# Recognition of ZapA by a three-helix minibinder

ZapA is a bacterial cell division protein that associates with FtsZ, and the target here comes from Parasphingopyxis. The site is helical, with a long, largely hydrophobic stripe near the C-terminus and a second patch from the middle of the chain, both bordered by charged residues. All structures and outcomes described here come from computation, and none has been checked by experiment.

Target sequence: MAEVTLNIAGHSYTVACRDGEEERLEKLGQMVDAKTVDAQNAVGGNLGEARILLFASLLLADEADELRSNRAQAPSNAAVDDLEKLADQLTAIGDKLASDHQLS

Starting binder, 87 residues: MRRSRRERLRILRRRVRDLAELADELLESAENGERRREIRAFSREISAFYEELDEFLRSGDGESSDRKLERALRRLRSVLIIYEALL

The binder's helix 1 runs along the stripe, from ZapA's Val80 to His101. Helix 3 touches both the stripe and the patch around ZapA's Phe55 and Leu59, while helix 2 makes lighter contact. Each step introduces one or more mutations into the binder and is compared with the reference, the best design so far, which at first is the starting sequence.

## Where the binder meets the C-terminal stripe

Step 1, Y83L, is predicted to diminish binding greatly. In the reference, the binder's Tyr83 lies near the end of helix 3, against ZapA's Ile93 and Leu97. The leucine variant cannot be placed on the target with confidence, so its contacts are unknown. Leucine is hydrophobic but lacks the reach and flat face of a ring, which suggests that this position needs more than nonpolar character.

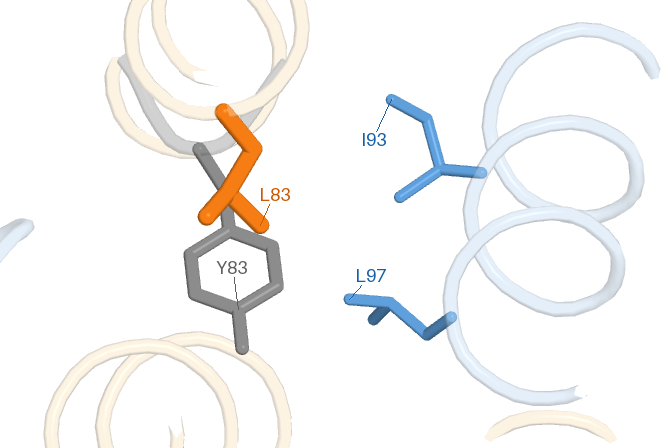
Y83L beside ZapA's Ile93 and Leu97, with the old side chain in gray, the new one in orange and the target's residues in blue. The close-ups each come from a single predicted structure, whose polar contacts are dashed; the discussion ignores those that don't recur across predictions.

Step 2 changes the next residue with E84L, and it scores far below the reference. The binder's Glu84 hydrogen-bonds to ZapA's Gln89 and rests against its Ile93. Again, no reliable bound arrangement emerges for the variant. A branched hydrocarbon may be awkward beside the glutamine's polar amide, but the result does not establish that the hydrogen bond itself is needed.

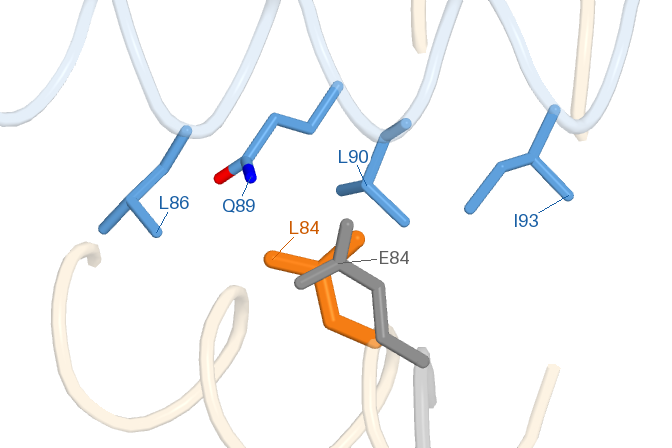
E84L with ZapA's Leu86, Gln89, Leu90 and Ile93.

With L22F and R37Q together in step 3, predicted binding is much weaker. The binder's Leu22, on helix 1, sits over ZapA's Gly94, and phenylalanine extends to Ala98 as well. On helix 2, Arg37 lies against ZapA's Gly44, whereas glutamine only grazes Gly44 and Gly45. Some contacts form elsewhere, but the binder's Arg8 leaves ZapA's Leu83 and Glu84, and its Leu12 leaves ZapA's Leu86. A larger ring could be levering the start of helix 1 away, although neither mutation is tested alone.

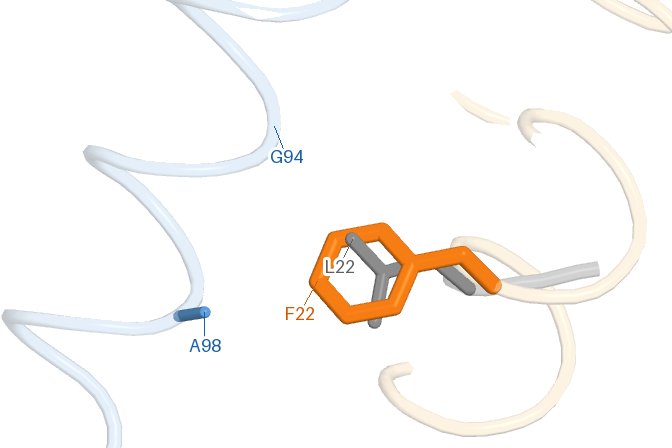
L22F near ZapA's Gly94 and Ala98, with the old binder superimposed on the new pose.

L80K, in step 4, is expected to hurt severely. The binder's Leu80 projects from helix 3 into the stripe, among ZapA's Gln89, Leu90 and Ile93, and the lysine variant has no dependable placement. The likely reason is the cost of stripping water from a charged group and burying it among mostly nonpolar neighbors. The starting design remains the reference.

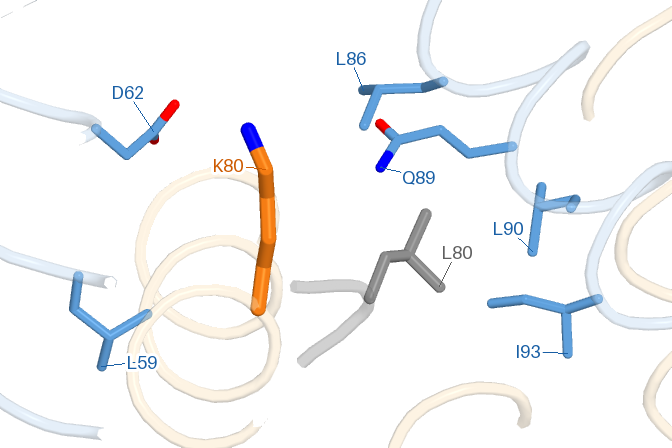
L80K, with the variant overlaid on the earlier design's pose, among ZapA's Leu59, Asp62, Leu86, Gln89, Leu90 and Ile93.

## Helix 1 and the flank of helix 2

Step 5 combines R15A with V79I and scores about level with the reference. The binder's Arg15, on helix 1, lies across ZapA's Ala87 and Leu90, forms a salt bridge with Asp88, and hydrogen-bonds to Thr91 and the Ala87 backbone. Alanine keeps only a faint touch on Leu90. On helix 3, Val79 has no persistent target contact, and isoleucine just reaches ZapA's Ala42. Meanwhile, the binder's Tyr83 moves from ZapA's Ile93 to its Ala42 and Val43. Either the arginine's polar network is worth little or the other changes offset its loss.

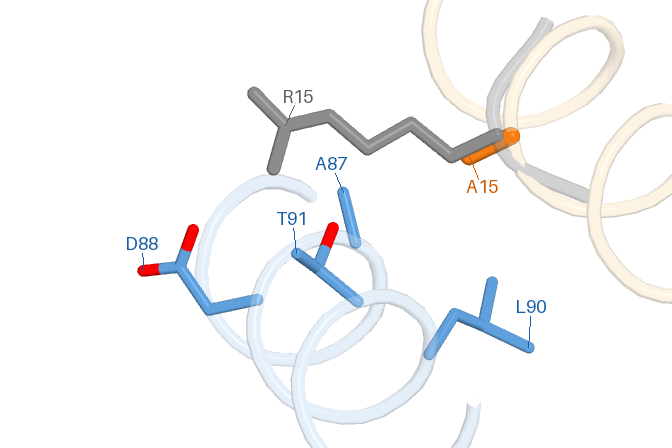
R15A with ZapA's Ala87, Asp88, Leu90 and Thr91.

In step 6, R37N leaves predicted binding essentially unchanged. The binder's Arg37 gives up its contact with ZapA's Gly44, and the shorter asparagine merely brushes Val43. This position on helix 2 appears not to need arginine. That casts more suspicion on L22F in step 3, though asparagine is an imperfect stand-in for glutamine.

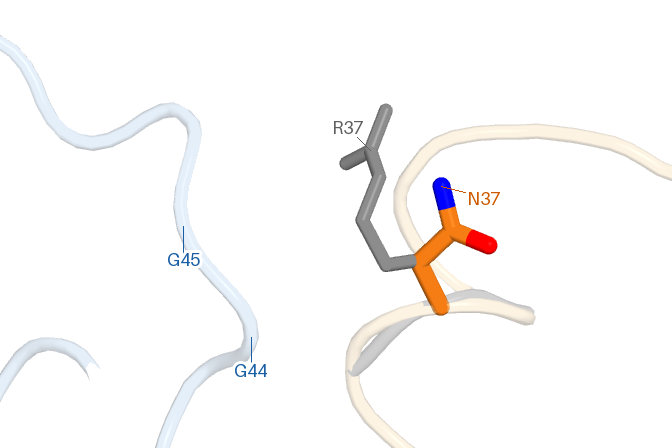
R37N near ZapA's Gly44 and Gly45.

R44L, in step 7, is expected neither to help nor to hurt. The binder's Arg44, also on helix 2, only skims ZapA's Asn41, and leucine finds no lasting partner. A hydrophobic side chain offers little where there is no target surface to bury it against.

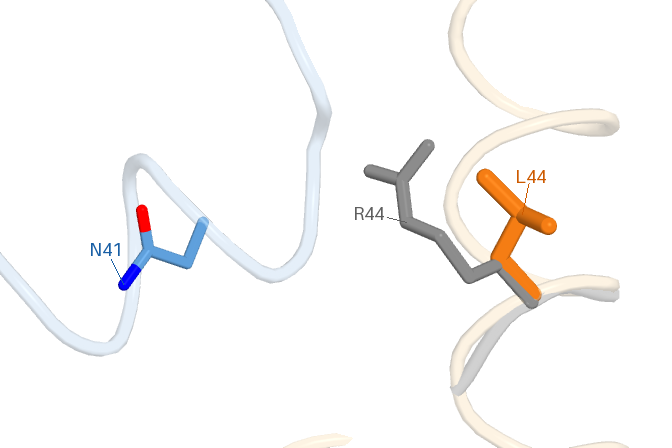
R44L near ZapA's Asn41.

Step 8, L12I, is comparable to the reference by the score. On helix 1, the binder's Leu12 meets ZapA's Leu86 and Ala87. Isoleucine retains both and adds ZapA's Leu83, while the binder's Leu19 loses touch with ZapA's Leu90. The stripe seems to accept either isomer, redistributing its contacts with no net benefit. None of the mutations so far is carried forward.

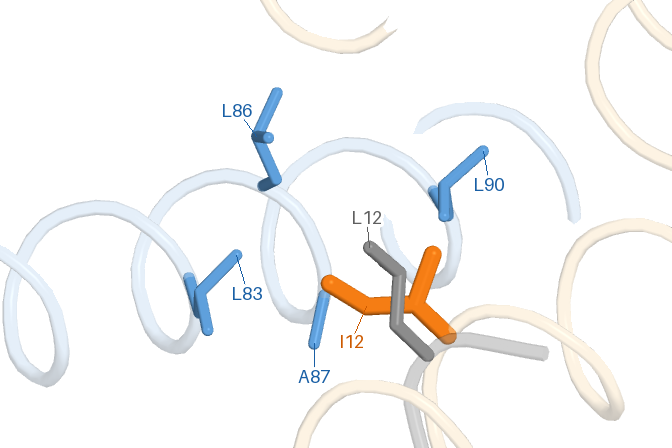
L12I with ZapA's Leu83, Leu86, Ala87 and Leu90.

## Along the edges of the stripe

In step 9, R8A is predicted to boost binding. Near the start of helix 1, the binder's Arg8 lies against ZapA's Val80, Leu83 and Glu84, forming a salt bridge with the last. Alanine keeps only the Leu83 contact. The binder's Arg15 also loses its bonds to ZapA's Asp88 and the Ala87 backbone, so the contacts do not account for the gain. Possibly a small, helix-favoring residue suits this arginine-rich segment better than a long, flexible cation. The R8A design becomes the reference.

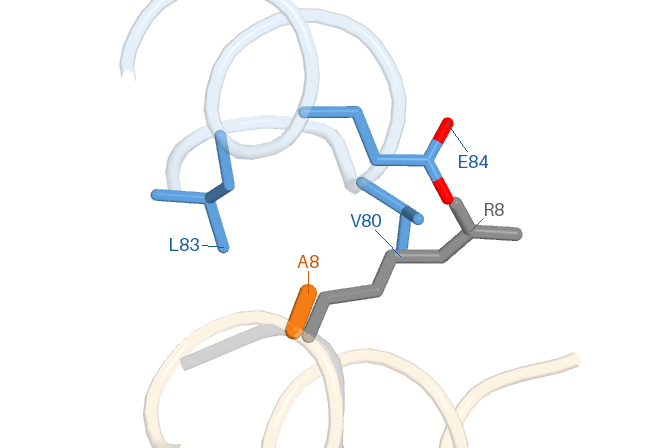
R8A beside ZapA's Val80, Leu83 and Glu84.

Step 10 pairs R5T with E84Q, and predicted binding holds steady. The binder's position 5, on helix 1, only grazes ZapA's Val80 and Leu83 as either residue. On helix 3, glutamine keeps the contact with ZapA's Ile93 but loses glutamate's hydrogen bond to Gln89. Both that bond and the negative charge look dispensable, so their loss is unlikely to be the whole explanation for step 2.

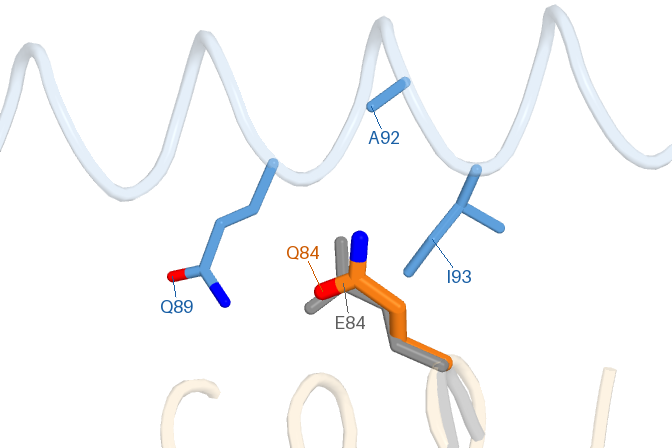
E84Q with ZapA's Gln89, Ala92 and Ile93.

S4A and L26H, made together in step 11, score on a par with the reference. In the binder's N-terminal loop, serine and alanine alike just touch ZapA's Val80. At the far end of helix 1, histidine preserves Leu26's contacts with ZapA's Leu97 and His101 and adds a hydrogen bond to the Leu97 backbone. This end of the stripe apparently tolerates a polar ring, but the pair brings no advantage and is not kept.

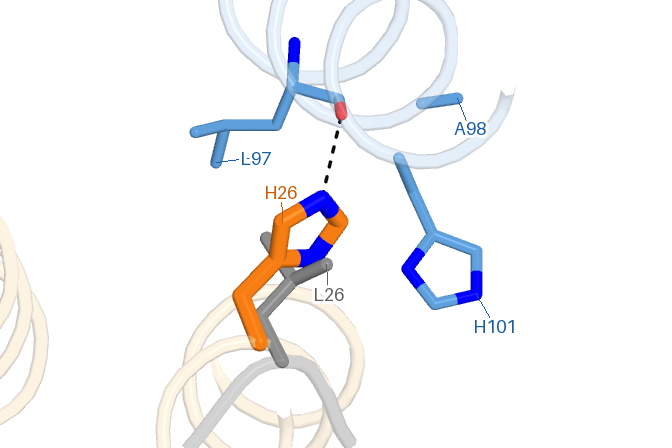
L26H with ZapA's Leu97, Ala98 and His101.

Step 12 makes R15A alone, with no appreciable change in predicted binding. In this reference, the binder's Arg15 touches ZapA's Ala87 and Leu90 and hydrogen-bonds to Thr91. Alanine maintains both nonpolar contacts and drops the hydrogen bond. Together with step 5, this suggests that the arginine's charged tip contributes little, perhaps because water competes well for its partners.

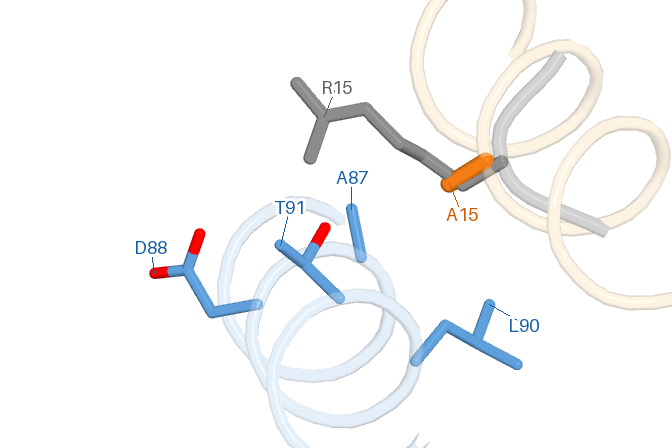
R15A in the R8A background, with ZapA's Ala87, Asp88, Leu90 and Thr91.

## The Phe55 patch and the charged rim

A85V, in step 13, is superior by the score. The binder's Ala85, late in helix 3, rests on ZapA's Phe55, and valine offers the same ring more hydrocarbon surface, plausibly giving a closer fit. Its neighbors adjust as well. The binder's Tyr83 leaves ZapA's Ile93 and Leu97 to hydrogen-bond with the Ala42 backbone, and the binder's Leu87 regains contact with ZapA's Leu97. The gain may reflect this resettling as much as the valine's own contact. The reference now carries R8A and A85V.

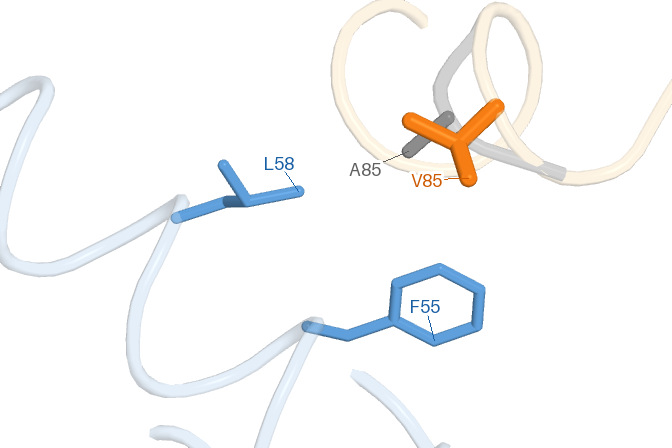
A85V beside ZapA's Phe55 and Leu58.

For I11R in step 14, predicted binding stays about the same. The binder's Ile11, on helix 1, hardly reaches ZapA's Ala87, whereas arginine forms a salt bridge with ZapA's Glu84. As in step 9, pairing with this glutamate shows no benefit, probably because an exposed ion pair barely repays the water and flexibility it costs.

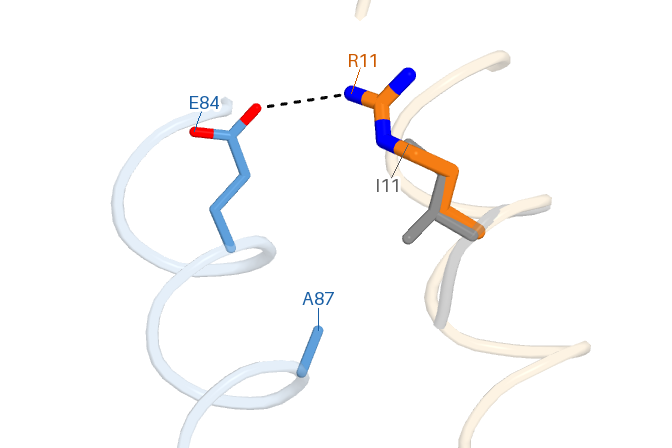
I11R with ZapA's Glu84 and Ala87.

Step 15 introduces I81W and E84N on helix 3 and is far inferior by the score. The binder's Ile81 lies against ZapA's Leu59 and Asp62, and tryptophan adds Leu58. Asparagine at position 84 retains the Ile93 contact and a backbone hydrogen bond to ZapA's Lys96, but loses the bond to Gln89. Notably, the binder's Val85 separates from ZapA's Phe55, and the Tyr83 and Leu87 contacts gained in step 13 disappear. The bulky indole may be displacing the end of the helix, although the two mutations cannot be disentangled.

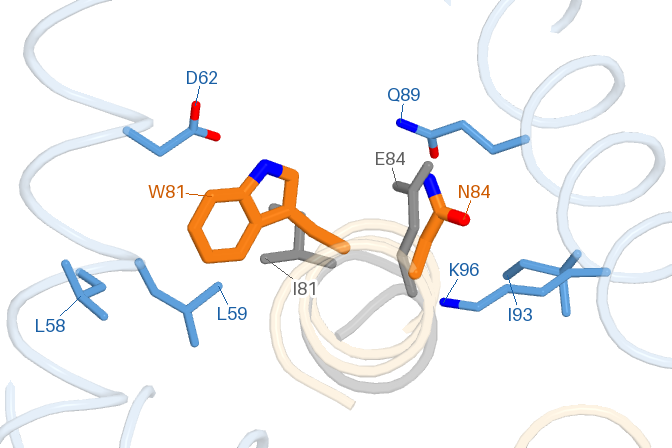
I81W and E84N with ZapA's Leu58, Leu59, Asp62, Gln89, Ile93 and Lys96.

R35K, in step 16, scores much the same as the reference and is not retained. The binder's Arg35, on helix 2, forms a salt bridge with ZapA's Asp100, while lysine makes no sustained target contact despite having the same charge. This peripheral ion pair, too, seems to add little.

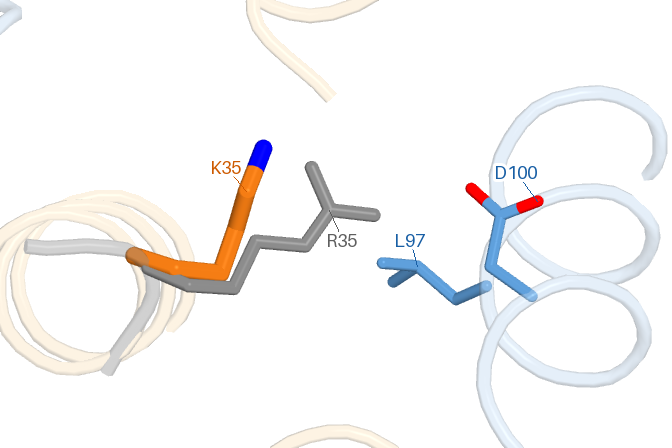
R35K near ZapA's Leu97 and Asp100.

With Y83F and E84G in step 17, predicted binding is stronger. The binder's Tyr83 touches ZapA's Ala42 and hydrogen-bonds to its backbone. Phenylalanine gives up that bond but lies against both Ala42 and Val43. Glycine at position 84 loses the bonds to ZapA's Gln89 and Lys96 and only brushes Ile93 and Lys96. The ring may sit more comfortably on this nonpolar surface without a hydroxyl, and glycine may give the helix end room to settle. Neither mutation can be credited separately, and both are carried forward.

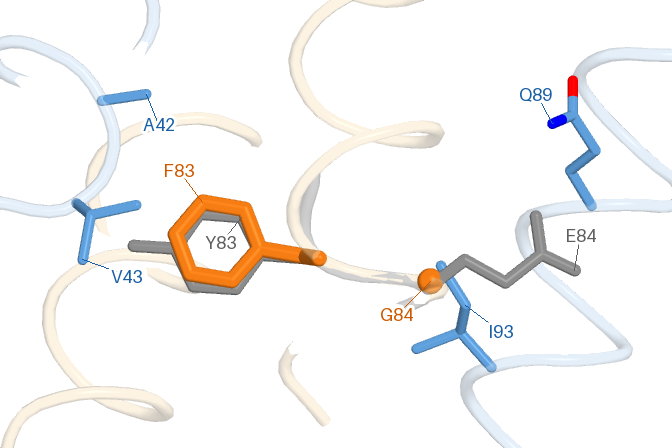
Y83F and E84G with ZapA's Ala42, Val43, Gln89 and Ile93.

## The assembled interface

The best design overall carries R8A, Y83F, E84G and A85V. It scores far above the starting binder, and its interface is modelled with confidence.

Final binder: MRRSRREALRILRRRVRDLAELADELLESAENGERRREIRAFSREISAFYEELDEFLRSGDGESSDRKLERALRRLRSVLIIFGVLL

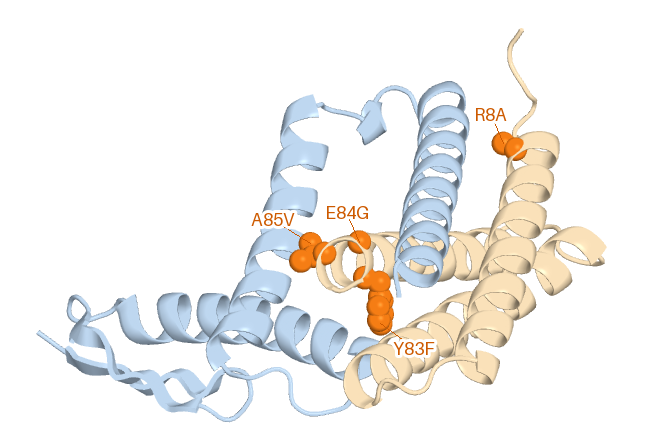
The whole final complex, with ZapA in pale blue, the binder in pale orange and the side chains that differ from the start as orange spheres.

## What ZapA asks of a binder

The predictions favor well-fitted hydrophobic side chains on both target surfaces. Along the stripe, the binder's Leu9, Leu12, Val16, Leu19, Leu22 and Leu26 follow ZapA from Leu83 to His101, and alanine is preferred to arginine at position 8. On helix 3, the binder's Leu80 fits against ZapA's Leu86, Leu90 and Ile93, where a nonpolar residue is strongly favored over lysine.

At the second patch, the binder's Ile81, Ile82, Val85 and Leu86 cover ZapA's Phe55 and Leu59, with valine preferred to alanine at position 85. The binder's position 83 favors an aromatic ring, which in the final design faces ZapA's Ala42 and Val43. Its position 84 accepts glutamate, glutamine or, alongside Phe83, glycine, but leucine is best avoided.

The predictions also counsel caution with large rings at binder positions 22 and 81, although each was tried only with a second mutation. Salt bridges to ZapA's Glu84, Asp88 and Asp100 show no clear value, while those from the binder's Arg74 and Arg77 to ZapA's Glu66 and Asp62 persist but remain untested. Overall, a close nonpolar fit is favored over extra bulk or additional polar bonds at the rim.